The target is the CRISPR-associated endoribonuclease Cas2 from Spirochaetota.

Target sequence: MFVSIACDIGSEDNKKAVFDLLKQYGFRQVMKEVFESTKIKENSLLRLKRDIDKATDFYDKIRFYQYPMEETLSITFLTEKKWRKTIVKL

Starting minibinder: NPVPAIVDEDLPAAAGDPAKLRELSGMLLGEIRKQKNPEHRLEVVMAVLRALLKDLSTMDIFIEVAKEN

Structure prediction before any mutation:
Amino acid sequence: MFVSIACDIGSEDNKKAVFDLLKQYGFRQVMKEVFESTKIKENSLLRLKRDIDKATDFYDKIRFYQYPMEETLSITFLTEKKWRKTIVKL
Amino acid sequence: NPVPAIVDEDLPAAAGDPAKLRELSGMLLGEIRKQKNPEHRLEVVMAVLRALLKDLSTMDIFIEVAKEN
Repeated sequence: MFVSIACDIGSEDNKKAVFDLLKQYGFRQVMKEVFESTKIKENSLLRLKRDIDKATDFYDKIRFYQYPMEETLSITFLTEKKWRKTIVKL
Repeated sequence: NPVPAIVDEDLPAAAGDPAKLRELSGMLLGEIRKQKNPEHRLEVVMAVLRALLKDLSTMDIFIEVAKEN
């Protein structure tokens, strides 16, 4: 699946931890705080989200744009340590 | 193919103009939806998302338009 991840991370320590995780999961950095993968599988993405949750604090914001096997865009937000999801038909 | 002109020229020019960004988002959504070949559709979606990720407020407008249509 195609996944793009946009980060807004305040501390240098948290930023390094999240960026290292993204690289470990095979994401490529395409902009200063934007990463993408065309190959990640759903189970790996779920594990990555759990690892990112552990590495972030209340002020960090992360969005996952997941384009779709079913012509839908799935967007997952981590904001204020809460996970929110919306789905859009493309 | 109007997508390159929209993402490279029109989107940057419409920065700070929500009404224009909504119009352009509708055009991009239309270009995505007219692609019947799955590989071509994926290429268009990737190009659109990469461009919208340069400014998350523009991405938010696109998502809003897609939900409405």

Every structure and every effect on binding here is a computational prediction, with nothing measured.

## Step 1: R41Y+V45K+L53W

The starting binder is our first template, the best design so far. Its Arg41 touches target Tyr67, Glu71 and Leu90, its Val45 meets target Tyr67 and Leu90, and its Leu53 rests on target Tyr65. How does binding respond to R41Y+V45K+L53W?

It is predicted to suffer badly. No reliable pose emerges, so there are no new contacts to read, and no single change can be blamed.

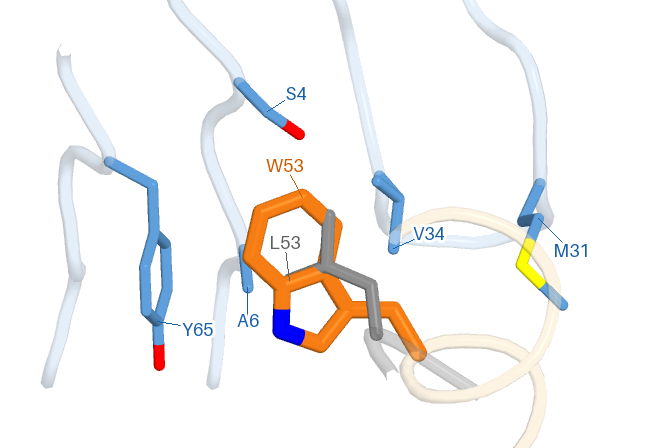
L53W near target Ser4, Ala6, Met31, Val34 and Tyr65, with the old side chain gray, the new one orange and target residues blue. These views use one predicted model apiece and draw its polar contacts as dashes; the text follows the consensus of the predictions, so the two can differ.

## Step 2: R41S

In binder helix 3, Arg41 hydrogen-bonds to the target's Tyr67 and Leu90 backbone and leans on its Glu71. Does binding get better or worse with R41S?

Much worse, the prediction says. Serine keeps only the Tyr67 bond, and helix 4 loses some packing too. The new side chain is probably too short to span arginine's partners.

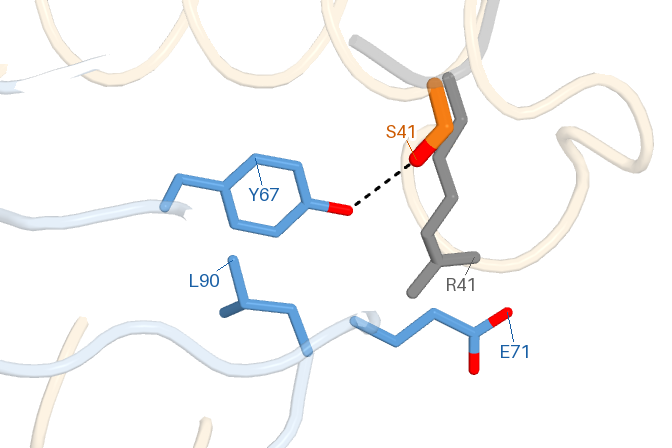
R41S with target Tyr67, Glu71 and Leu90.

## Step 3: L49I

Further along helix 3, the binder's Leu49 sits against target Phe2 and Leu73. Would L49I tighten or loosen the grip?

Tighten it, as modelled, and this becomes the template. Isoleucine keeps only Phe2, while binder Met46 gains target Thr38 and binder Leu56 leaves target Ala6. The helix may settle differently, but the contacts offer no clear explanation.

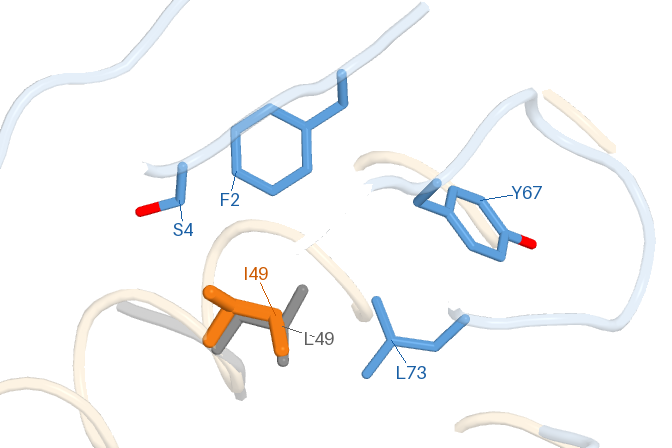
L49I with target Phe2, Ser4, Tyr67 and Leu73.

## Step 4: L42I

The template's Leu42, in helix 3, nestles among target Phe2, Tyr67 and Met69. Should you prioritize L42I when choosing binders to make?

No, predicted binding falls. Isoleucine holds only Tyr67, and binder Lys67 loses its hydrogen bond to target Thr86. Branching closer to the backbone seems to cost the side chain its reach.

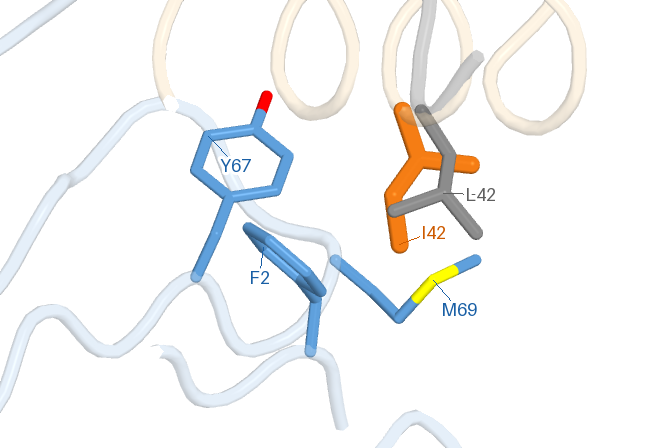
L42I with target Phe2, Tyr67 and Met69.

## Step 5: I63F

From binder helix 4, Ile63 touches Ile75 and Val88 on the target's strands. What does I63F do to binding?

It sharply impairs it in the model. The ring keeps both partners and adds target Tyr65 and Leu73, but binder Arg41 loses a salt bridge to target Glu71. Despite the added contacts, the bulk may push the binder out of position.

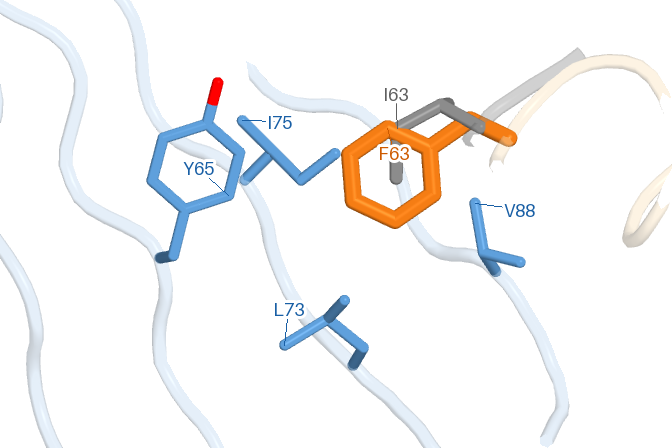
I63F with target Tyr65, Leu73, Ile75 and Val88.

## Step 6: D60N

Asp60, in binder helix 4, forms a salt bridge with target Arg63. Is binding better or worse with D60N?

Worse, by prediction. Asparagine is about the same size and hydrogen-bonds to Arg63, but it is neutral, which suggests that the charge matters.

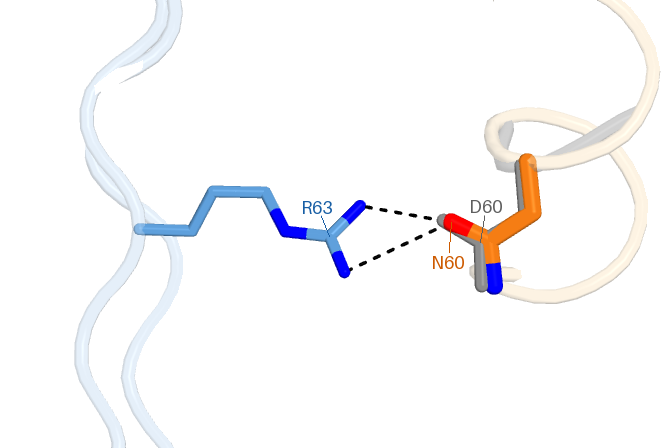
D60N with target Arg63.

## Step 7: D60S

The template still pairs its Asp60 with target Arg63. Would D60S strengthen or weaken the hold?

The computed hold weakens. Serine finds no lasting partner, and binder Met46 slips off target Thr38. A short, neutral side chain apparently cannot stand in for the salt bridge.

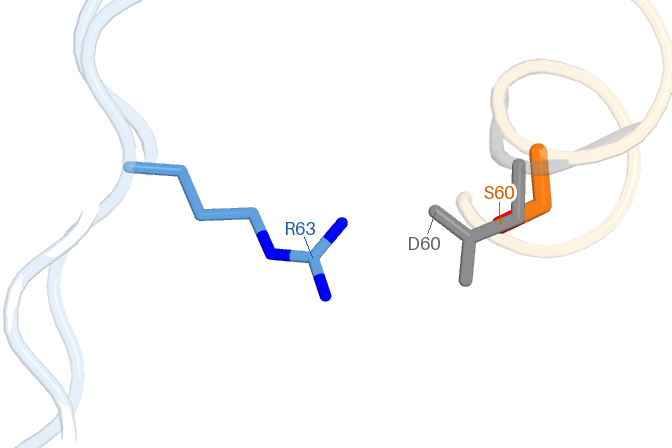
D60S with target Arg63.

## Step 8: D60Q

D60Q puts a longer amide in place of the binder aspartate that pairs with target Arg63. Does it deserve priority?

No, binding is expected to drop. Glutamine only grazes Arg63, and binder Met46 again loses target Thr38. All three neutral replacements trail aspartate, pointing to charge as the likely cause.

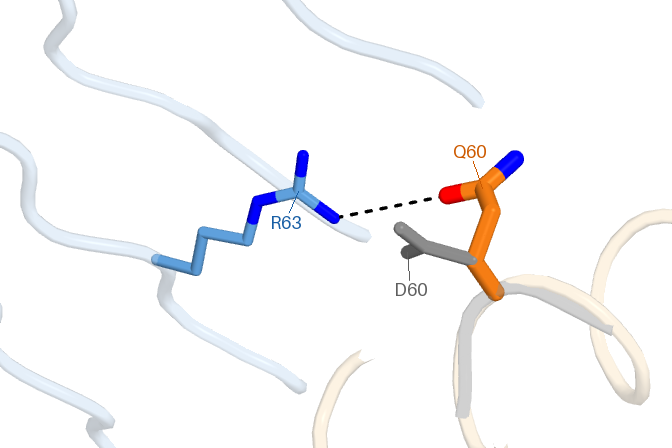
D60Q with target Arg63.

## Step 9: L42M

Binder Leu42 lies against target Phe2, Tyr67 and Met69. How does binding fare with the unbranched, flexible side chain of L42M?

It declines in the prediction. Methionine retains Tyr67 and Met69 but, like isoleucine, misses Phe2. Hydrophobicity alone seems insufficient here without leucine's shape.

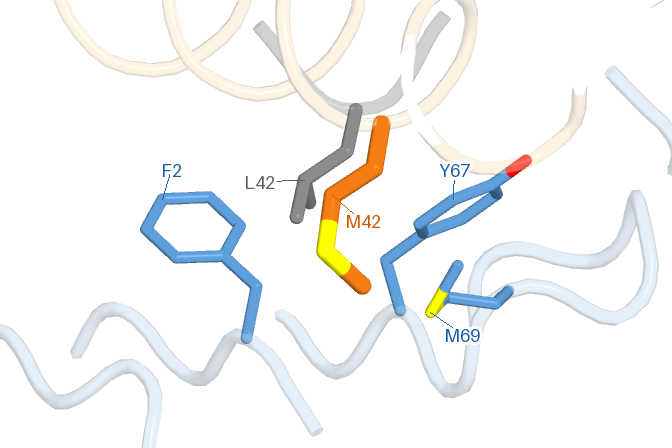
L42M with target Phe2, Tyr67 and Met69.

## Step 10: R50E

Arg50, in binder helix 3, makes a salt bridge with target Glu36 but also sits near the positive target Arg28. Which way does binding go when R50E reverses the charge?

It gets worse, as computed. The bridge is gone, and the new glutamate lies close to negative Glu36. The original pairing is probably worth more than relief from Arg28.

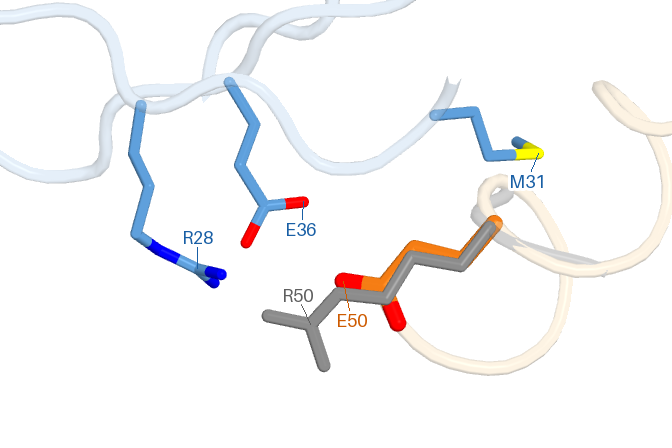
R50E with target Arg28, Met31 and Glu36.

## Step 11: K34A+A51G+A66V

The binder's Lys34 (helix 2) and Ala51 (helix 3) have no stable contact with the target, while its Ala66 (helix 4) touches target Val88. Would K34A+A51G+A66V tighten or loosen the grip?

It is predicted to tighten, and all three changes enter the template. Ala34 and Gly51 remain unengaged, while Val66 reaches both Val88 and Leu90 of the target. Binder Arg41 also gains a hydrogen bond to target Tyr67, and binder Leu56 meets target Arg63. Fuller packing by valine is a plausible reason, though no change is tested alone.

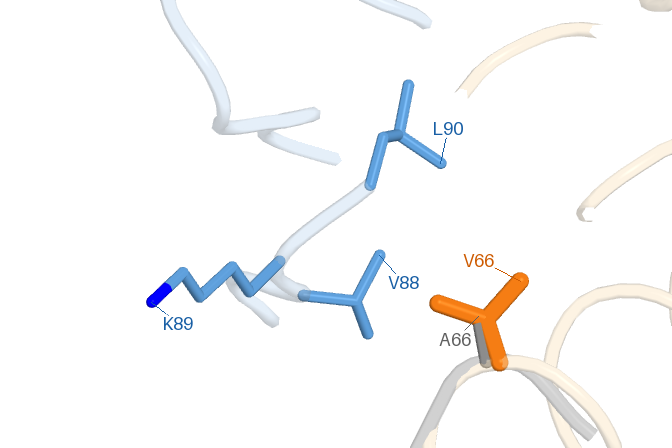
A66V with target Val88, Lys89 and Leu90.

## Step 12: L42I

In the updated template, Leu42 still contacts target Phe2, Tyr67 and Met69. Is L42I worth prioritizing in this setting?

No, modelled binding falls steeply. Isoleucine again keeps only Tyr67, strengthening the inference that its shape fits this patch poorly.

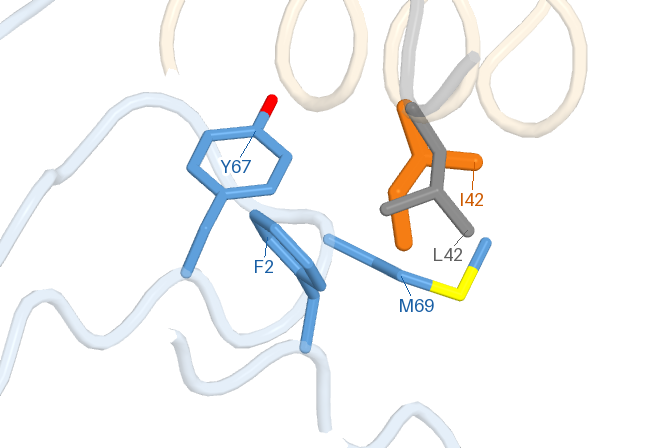
L42I with target Phe2, Tyr67 and Met69.

## Step 13: L42I+L56E+M59G

Binder Leu42 has those same partners, while in helix 4 Leu56 touches target Arg63 and Met59 rests on target Tyr65. What is the effect of L42I+L56E+M59G?

Predicted binding is heavily impaired. Glu56 makes a salt bridge with target Arg63, but Ile42 misses target Phe2, and Gly59 hardly reaches target Arg63 and Tyr65. Binder Arg33 and Arg41 also lose hydrogen bonds. These losses seem to outweigh any benefit from the bridge, though each change's share is unclear.

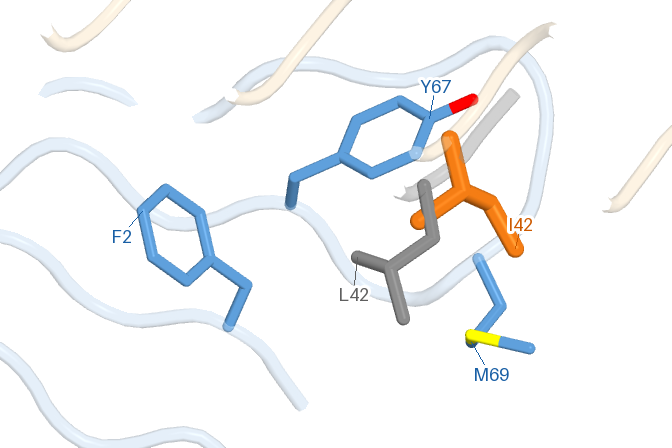
L42I with target Phe2, Tyr67 and Met69.

## Step 14: M59G

By itself, M59G removes the binder side chain lying on target Tyr65. Is binding better or worse for it?

Far worse, according to the model. Glycine merely brushes target Arg63 and Tyr65, and contacts shift elsewhere, with binder Leu42 leaving target Phe2. Lost packing is a likely cause, and glycine may also destabilize helix 4.

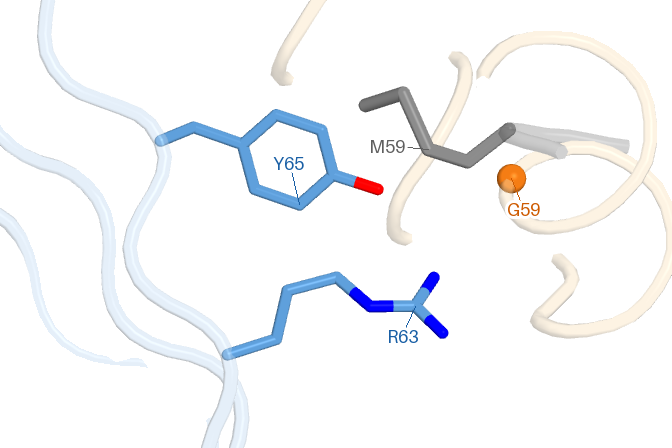
M59G with target Arg63 and Tyr65.

## Step 15: I49N

The binder's Ile49 touches only target Phe2. Would a polar side chain, through I49N, tighten or loosen the grip?

Tighten it, in the prediction, and this becomes the template. Asparagine keeps Phe2, lies against target Tyr67 and hydrogen-bonds to target Ser4 and Tyr67. Its amide appears to suit those hydroxyl groups well enough to offset hydrogen bonds lost by binder Arg33 and Arg41.

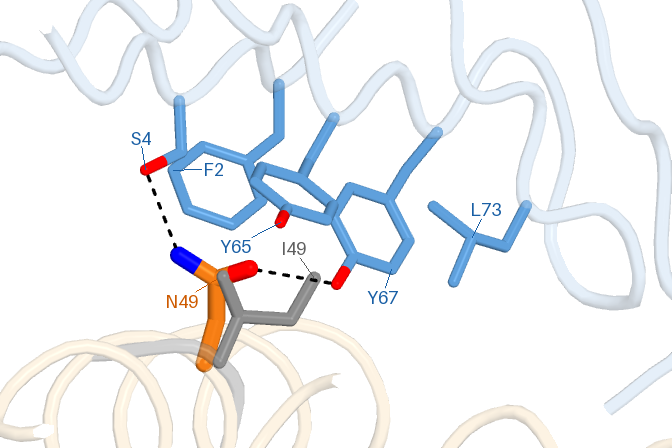
I49N with target Phe2, Ser4, Tyr65, Tyr67 and Leu73.

## Step 16: V45L

Val45, in binder helix 3, now sits against target Phe2 and Tyr67. Should V45L move up the list of binders to make?

No, expected binding falls. Leucine keeps Tyr67 but loses Phe2, and binder Phe62 parts from target Leu90, although binder Arg41 gains a hydrogen bond to the target's Glu70 backbone. The spot may be too snug for leucine.

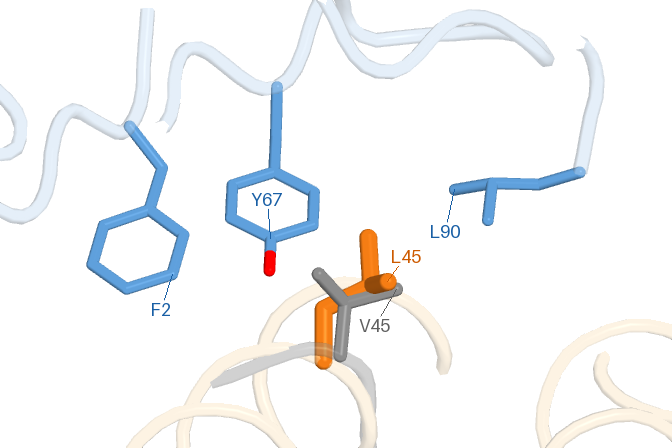
V45L with target Phe2, Tyr67 and Leu90.

## Step 17: V44A+V48S+N49I

In binder helix 3, Val44 and Val48 make no regular contact with the target, while Asn49 engages target Phe2, Ser4 and Tyr67. How does V44A+V48S+N49I affect binding?

It is computed to weaken greatly. Ala44 and Ser48 find no partners, and Ile49 keeps only Phe2, giving up the hydrogen bonds. That fits step 15, though replacing the valines may also loosen the binder's own core.

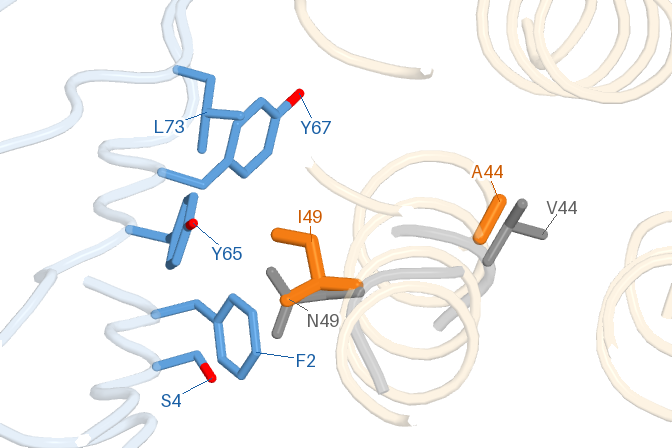
N49I and V44A with target Phe2, Ser4, Tyr65, Tyr67 and Leu73.

## What Cas2 wants from a binder

The best design is the template from step 15. It carries K34A+L49N+A51G+A66V relative to the start and is predicted to bind far better, with a confidently modelled interface.

Final sequence: NPVPAIVDEDLPAAAGDPAKLRELSGMLLGEIRAQKNPEHRLEVVMAVNRGLLKDLSTMDIFIEVVKEN

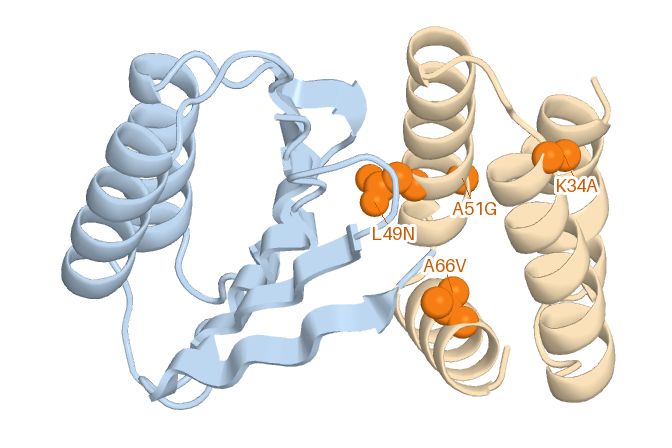
The final complex, with the target pale blue, the binder pale orange and side chains that differ from the start as orange spheres.

Binder helices 3 and 4 carry most of the interface. Around target Phe2 and Tyr67, the predictions favor closely fitted hydrophobic side chains, leucine at 42 and valine at 45, beside an asparagine at 49 that hydrogen-bonds to target Ser4 and Tyr67. In helix 4 they favor Met59 on target Tyr65 and Ile63 on target Ile75. Binder Val66 fits against target Val88 and Leu90, though its own contribution is untested.

They also favor complementary charges, with binder Arg50 facing target Glu36 and binder Asp60 facing target Arg63. Arginine is preferred to serine at binder position 41 in the starting design, although it has no steady contact in the final one.

In the binder, the predictions argue against neutralizing Asp60, reversing the charge at 50, enlarging 45 or 63, reshaping Leu42 and cutting Met59 back to glycine.